User: The target is protein CA_C1420 (AMMECR1 domain) from Clostridium acetobutylicum.

Target sequence: QEKDPYVKLARESLTQYLTTGEAIEEIPDYVTEEMRDLKRGVFVSLKKFGDLRGCIGTIFPVTDNIAEEIIRNAIEAGLNDPRFYEVGKDELVDIDFSVDVLDEPESATREELDPKKYGVIVTHGRKKGLLLPNLEGVNTVEEQLEIALEKADIDSHEDYTIEKFMVTRHKES

Starting minibinder: LLEELEDRFNKIKARLNPAMRRLPPEDDEEYPELVREVYEARDRVAEKAYNIFWQLKLIEDPDEEDAEDLRRKMDDLEKDLEELERLIEKYENR

Backbone model:
């Protein structure tokens, strides 16, 4: 149930913050060497009764390793997603956690994309947009790119660059 | 410039959070039209807020044109938030 250390850490992070007002500072002993050693972007997603309740992450890591990234982004997803009011500690029993770990993005052409396998990052000038892979309702490369460009406020007729990345998902179920 | 934009967005979020907490139950069968209007306004606010959040998070070293664009988007968000707040108040006074 909560045996996966990625989602266990995410739940413990938000729980501690909601109960004490302080983030976890000492990485728990149960995290893996991978979580301690690698720097990766991480998204933490919260669902309540199957509906999105918060989802915040980083594309490029802003902390020293995956464990610290999870600790940070669990709090962000619970408190700072502007689509939702902050998660209350009494809601935690009804929330399912998932953690997506992003591989480092790499340059790609349209022909190298696959909306089920790869997320995308689009860039034009200072503007960037991103879309995770394997999203419901996103079935073609064109759909994936259109959405990412719209989120970035990039005109599809402008020159833009594309990066792709894979995601490893950890779920509490 | 970025700090100014982030500070303004944080102030908008401080208004937004109370409004999100006051949303009516989605299954209110007594006032379905009003509840629909509230949730349509909520969806507009949520979408704009999320887009601005990510644009601020991803933009590197914005210039004055970028800042003006984001200020206009925040102006529009505030207008939508005012409408959401009015609809919530209307529901509370039903």
């Amino acid at each position: 149930q909560e045996k996966d250390p990625y989602v266990k850490l995410a739940r413990e992070s938000l729980t501690q913050y909601l109960t004490t007002g302080e983030a976890i500072e000492e990485i728990p002993d149960y995290v893996t060497e991978e979580m301690r050693d690698l720097k990766r972007g991480v998204f933490v997603s919260l669902k309540k009764f199957g509906d999105l309740r918060g989802c915040i992450g980083t594309i490029f890591p802003v902390t020293d390793n995956i464990a610290e990234e999870i600790i940070r982004n669990a709090i962000e997803a619970g408190l700072n997603d502007p689509r939702f009011y902050e998660v209350g500690k009494d809601e935690l029993v009804d929330i399912d956690f998932s953690v997506d770990v992003l591989d480092e993005p790499e340059s790609a052409t349209r022909e190298e994309l696959d909306p089920k396998k790869y997320g995308v990052i689009v860039t034009h000038g200072r503007k960037k947009g991103l879309l995770l892979p394997n999203l419901e309702g996103v079935n073609t490369v064109e759909e994936q790119l259109e959405i990412a460009l719209e989120k970035a406020d990039i005109d599809s007729h402008e020159d833009y660059t594309i990066e792709k990345f894979m995601v490893t998902r950890h779920k509490e179920s | 410039l970025l700090e100014e934009l982030e500070d303004r967005f944080n102030k908008i979020k401080a208004r937004l959070n109370p409004a999100m907490r006051r949303l009516p139950p989605e299954d209110d069968e007594e006032y379905p039209e009003l509840v629909r209007e509230v949730y349509e306004a909520r969806d507009r606010v949520a979408e704009k807020a999320y887009n601005i959040f990510w644009q601020l998070k991803l933009i590197e070293d914005p210039d004055e044109e970028d800042a003006e664009d984001l200020r206009r988007k925040m102006d529009d968000l505030e207008k939508d938030l005012e409408e959401l707040e009015r609809l919530i108040e209307k529901y509370e006074n039903r």

Model: All structures and outcomes here are computed predictions, not laboratory measurements.

User: What happens with Y50D and L58F in the binder?

Model: The calculation strongly disfavors them. On helix 2, Y50 lies against target D81, P82 and R83 and hydrogen-bonds to the C55 backbone. Aspartate forms a salt bridge with R83 but gives up the rest and sits near negative D81, a likely poor trade. F58, like leucine, touches target I59 and K128.

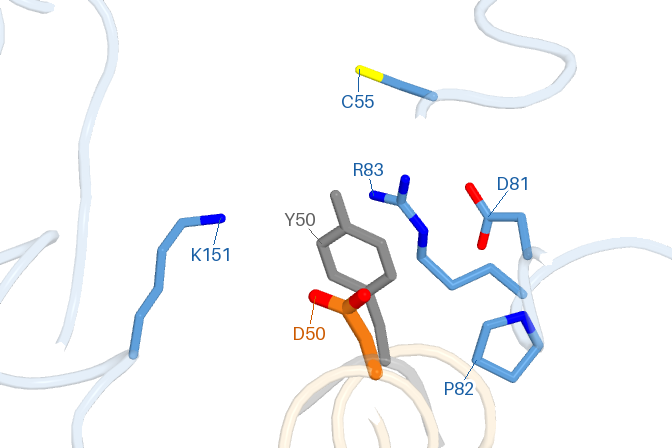
Y50D near target C55 and D81 to R83, with the old side chain gray, the new one orange and target residues blue. The close-ups each come from a single predicted structure, whose polar contacts are dashed; the description keeps to bonds found in a majority of the models.

User: What about M20Y with F53M?

Model: This pair is predicted to boost binding, and the design becomes the incumbent. On helix 1, M20 touches only target Y85, whereas tyrosine spans the loop from P82 to Y85 and hydrogen-bonds to the P82 backbone. M53 keeps phenylalanine's contacts with target I56 and P82. Broader loop coverage may explain the gain, though the substitutions come together.

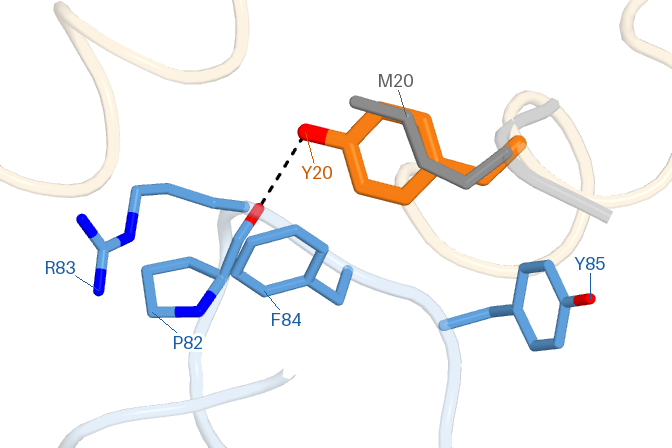
M20Y with target P82, R83, F84 and Y85.

User: And Y50D with L58F on this new background?

Model: The design is a far poorer predicted binder than the incumbent. D50 again trades the ring's packing and backbone hydrogen bond for a salt bridge to target R83, while F58 keeps leucine's partners. Binder Y20 also loses target P82, and binder W54 loses target F43, suggesting wider disruption.

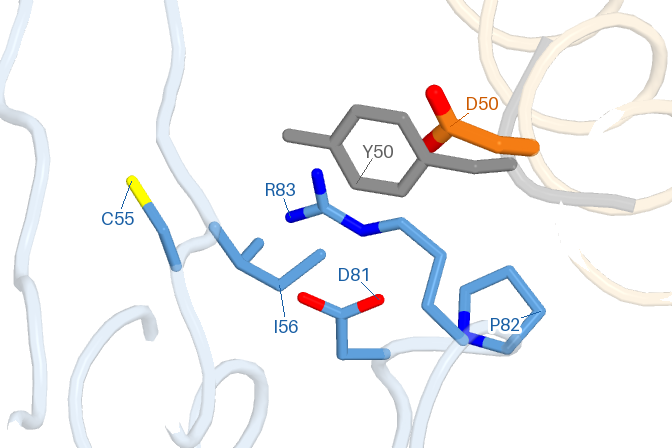
Y50D with target C55, I56, D81, P82 and R83.

User: How do Y20M and D66E fare?

Model: They are predicted to diminish binding. Methionine touches target R83 and Y85 but loses P82, F84 and the backbone hydrogen bond. On helix 3, E66 preserves the salt bridge to target R126, so the missing tyrosine is the likelier cause.

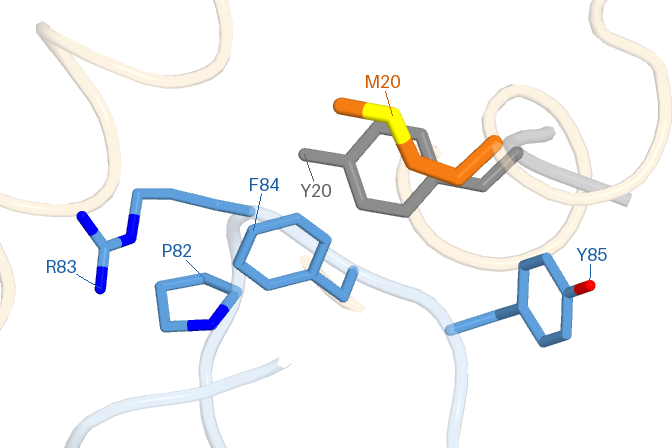
Y20M beside target P82 to Y85.

User: What do V38T and M53F do?

Model: They are predicted to be tolerated, without gain, so the incumbent stays. Position 38 on helix 2 has no lasting target contact either way. Phenylalanine and methionine at 53 both rest on target I56 and P82, a nonpolar patch that seems to accept either.

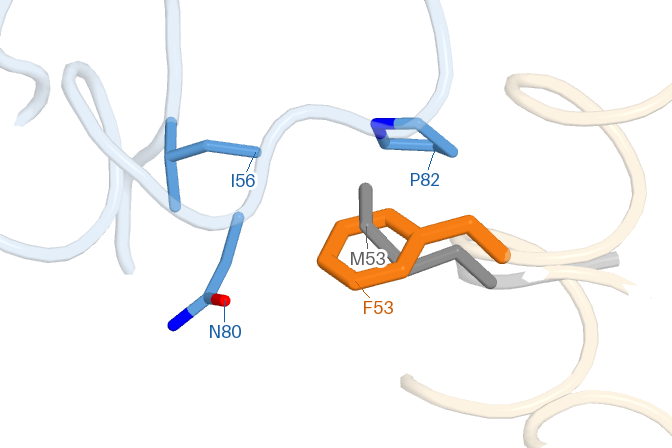
M53F with target I56, N80 and P82.

User: What about L16A with N51Q?

Model: The calculation favors this design, making it the incumbent. Shortening L16 on helix 1 removes its contact with target P82, which binder K13 now touches. On helix 2, N51 grazes target K151, and glutamine only brushes E150, K151 and D153. Binder Y50 loses target D81. These contacts do not readily explain the gain.

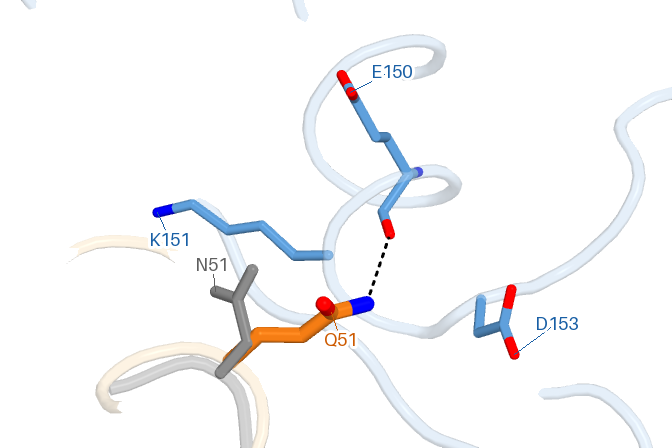
N51Q with target E150, K151 and D153.

User: And N17S with M53F?

Model: Predicted binding is essentially unchanged, and neither is kept. Serine on helix 1 does what asparagine does, touching target Y85 and hydrogen-bonding to E86, so either small polar residue appears adequate. F53 retains target I56 and P82.

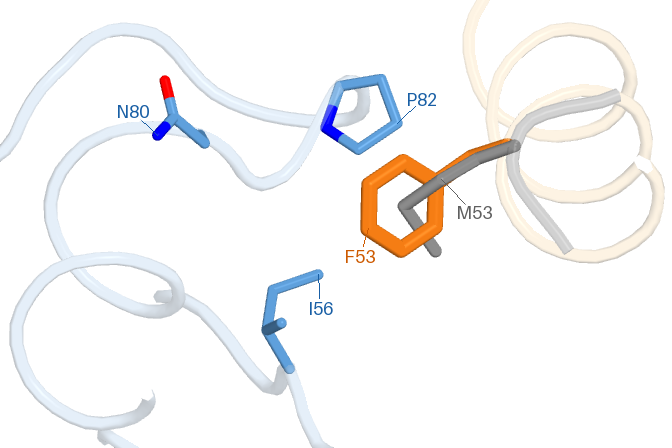
M53F beside target I56, N80 and P82.

User: How does A14K with L58F compare?

Model: The pair is predicted to be tolerated but does not displace the incumbent. Position 14 on helix 1 makes no steady target contact, and F58 keeps target I59 and K128. This points to Y50D as the probable liability in the earlier designs containing L58F.

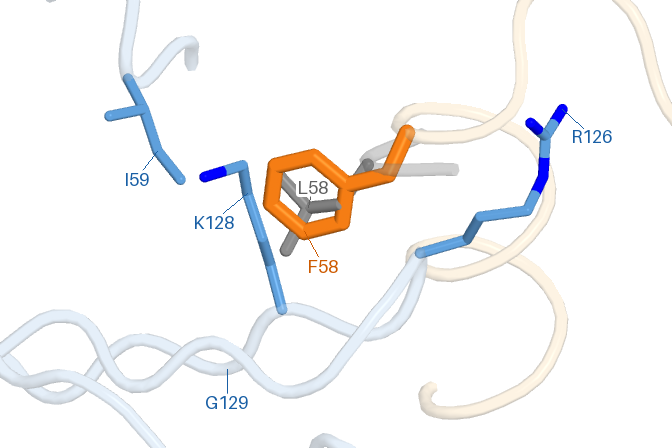
L58F with target I59, R126, K128 and G129.

User: What about N17D with Y50D?

Model: This design is a poorer predicted binder. D17 still touches target Y85, but its hydrogen bond to E86 gives way to a meeting of like charges, and binder R21 loses its salt bridge to E86. D50 pairs with target R83 but leaves P82 and sits near D81. Lost packing and repulsion could both contribute.

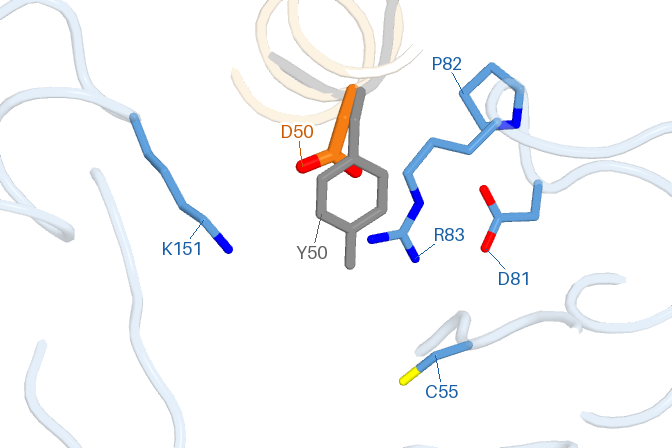
Y50D with target C55, D81, P82, R83 and K151.

User: And Y50H with W54L?

Model: Together they are predicted to be severely damaging. Histidine keeps target R83 but loses P82. On the next turn of helix 2, W54 lies against target F43 and I59, whereas leucine makes no lasting contact. The smaller side chains probably cover too little surface, though their shares of the loss cannot be separated.

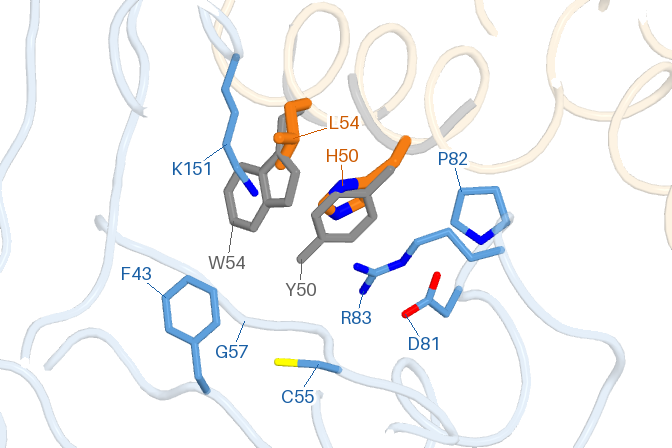
Y50H and W54L with target F43, G57, P82 and R83.

User: What comes of L58D and E60Y?

Model: The calculation disfavors them. L58 nestles against target I59 and K128, while aspartate only skims R126 and K128. In the following binder loop, E60 grazes target R126 and tyrosine finds no steady partner. Replacing nonpolar packing with a short, charged side chain is a plausible cause, although contacts with target P82 and E86 also disappear.

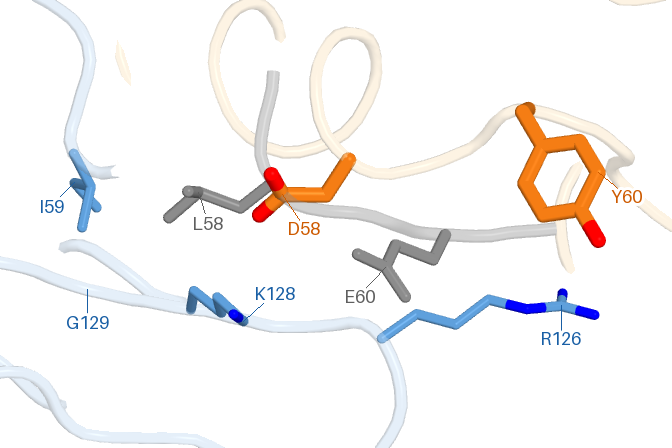
L58D and E60Y with target I59, R126, K128 and G129.

User: How about N17D with Q51D?

Model: The pair is predicted to be neutral, so the incumbent stands. D17 again puts negative charge near target E86, which loses its salt bridge with binder R21. D51, like glutamine, only grazes target K151. Binder W54 gains target G57 and L130, so either that compensates or the E86 contacts matter little.

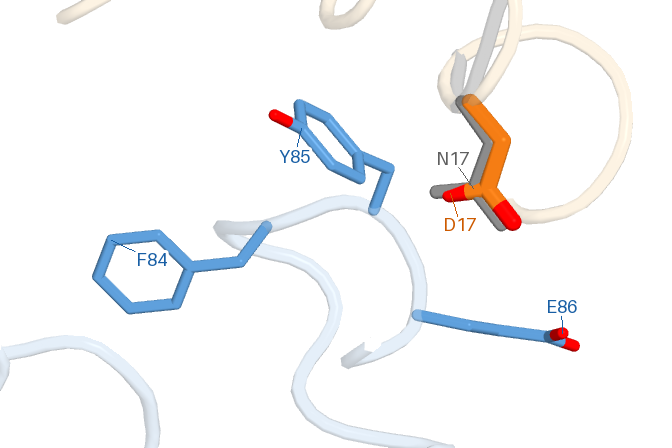
N17D with target F84, Y85 and E86.

User: What happens with P32A and Y50N?

Model: They are predicted to diminish binding sharply. No reliable bound arrangement emerges, so the new contacts are unknown. In the incumbent, P32 on helix 2 has no steady target contact while Y50 covers target P82 and R83. Losing the ring is a reasonable suspect, but removing proline could also alter the binder's shape.

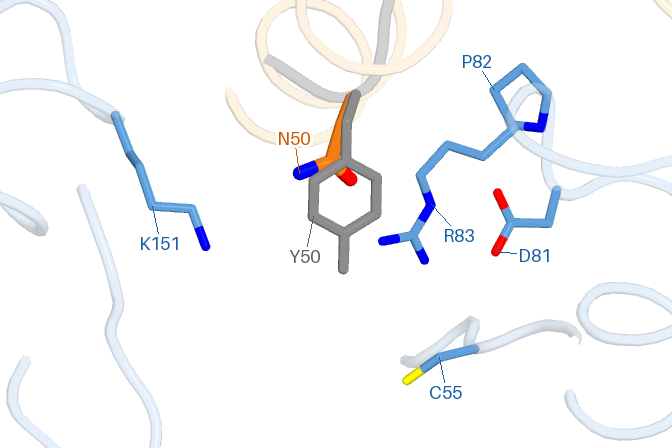
Y50N with target C55, D81, P82 and R83.

User: And D43E with A49I?

Model: This design is strongly disfavored by the calculation, which cannot place it on the target with confidence. Both positions are on helix 2, where D43 has no lasting target contact and A49 touches target P82. A bulky, branched isoleucine may not fit where a methyl group does, but that remains an inference.

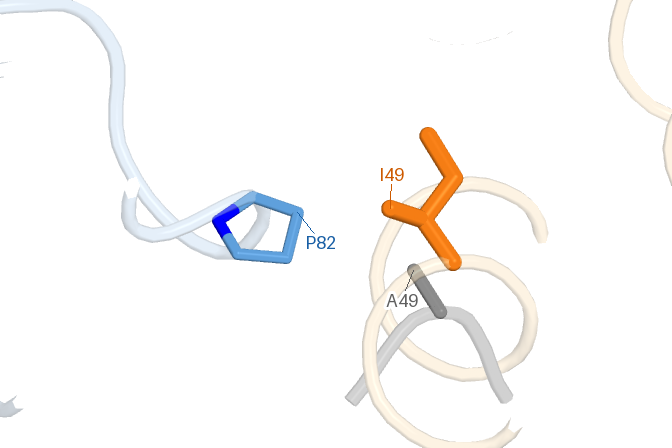
A49I beside target P82.

User: What about A14K with M53F?

Model: Predicted binding stays about level, and the incumbent remains. Lysine at 14, like alanine, has no steady target partner. F53 once more matches methionine's contacts with target I56 and P82, supporting the idea that the two are interchangeable here.

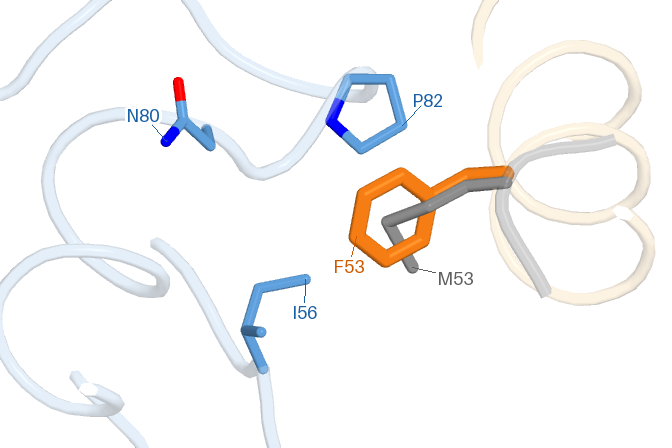
M53F near target I56, N80 and P82.

User: How do Q55Y and K73H fare?

Model: They are predicted to be tolerated but are not carried forward. On helix 2, Q55 brushes target K151 to D153, and tyrosine brushes K127 instead. On helix 3, H73 loses lysine's salt bridge to target D153, while binder D69 gains one with target K127. These polar pairings appear replaceable.

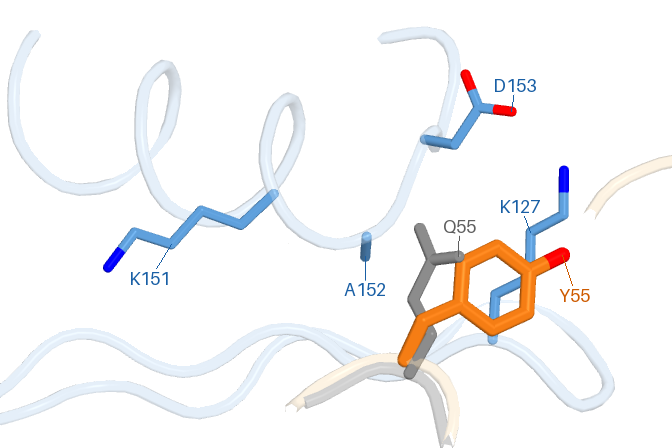
Q55Y with target K127, K151, A152 and D153.

User: What do K13H and Y50Q do?

Model: They make a much poorer predicted binder. On helix 1, H13 keeps lysine's contact with target P82, adding N80 and a hydrogen bond to the D81 backbone. Q50 retains target R83 but loses P82, and binder N17 loses its hydrogen bond to target E86. The added contacts apparently cannot make up for tyrosine.

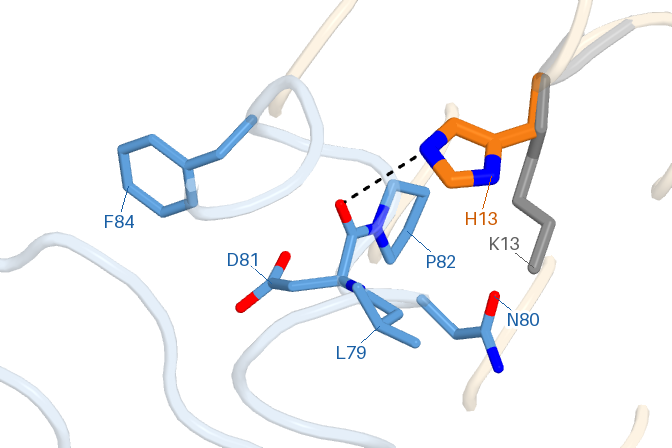
K13H with target N80, D81 and P82.

User: And Y20W with Y50E?

Model: This combination is predicted to be highly damaging. Tryptophan touches only target Y85, giving up P82 to F84 and the backbone hydrogen bond, so the larger ring covers less of the loop. E50 forms salt bridges with target R83 and K151 but loses P82. Either substitution could be responsible.

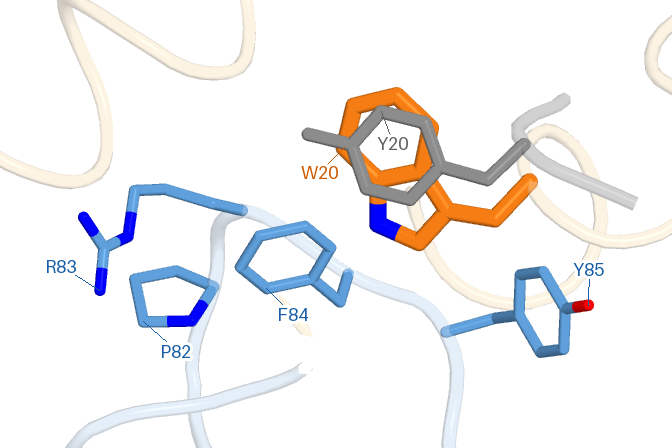
Y20W with target P82, R83, F84 and Y85.

User: What about Q51N with D63N?

Model: The pair is predicted to be slightly advantageous, giving a new incumbent. Restored N51 hydrogen-bonds to target K151, which glutamine only brushes. In the binder loop before helix 3, N63 gives up aspartate's salt bridge and packing with target R126 and merely grazes it. The new hydrogen bond may outweigh that loss, but the contacts do not settle it.

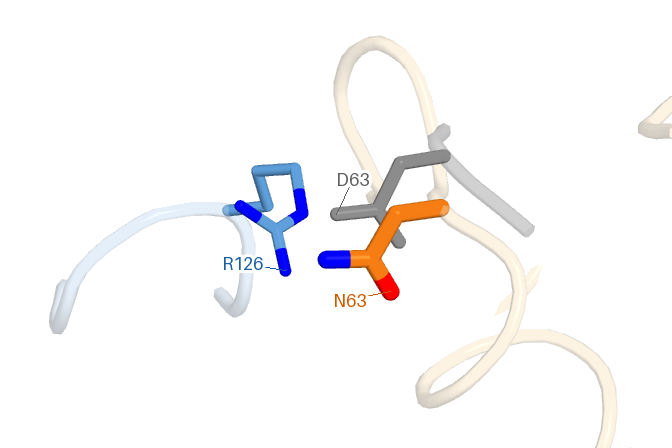
D63N beside target R126.

User: Which design is best overall, and what does this target want?

Model: The incumbent, carrying L16A, M20Y, F53M and D63N, is a far better predicted binder than the start, and its interface is modelled with confidence.

Final sequence: LLEELEDRFNKIKARANPAYRRLPPEDDEEYPELVREVYEARDRVAEKAYNIMWQLKLIEDPNEEDAEDLRRKMDDLEKDLEELERLIEKYENR

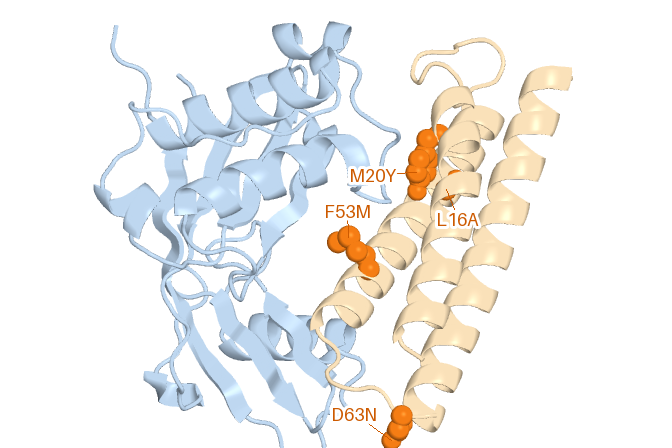
The final complex, with the target pale blue, the binder pale orange and side chains that differ from the start as orange spheres.

The predictions favor enclosing the target's D81 to Y85 loop, especially P82, with tyrosines at binder positions 20 and 50. In the final model each combines ring packing with a hydrogen bond to the target backbone, Y20 at P82 and Y50 at C55. Every design replacing either is disfavored, although each also carries a second substitution.

Around them, the calculation appears to prefer a small alanine at 49, methionine or phenylalanine at 53 against target I56 and P82, tryptophan at 54 against target F43 and I59, and leucine or phenylalanine at 58 against target I59 and K128. Polar binder positions 17, 51, 55, 63 and 73 look more forgiving.

The predictions argue against added bulk at 49, a smaller residue at 54, aspartate at 58 and, most consistently, exchanging Y50 for a smaller polar or acidic side chain, even one that gains a salt bridge.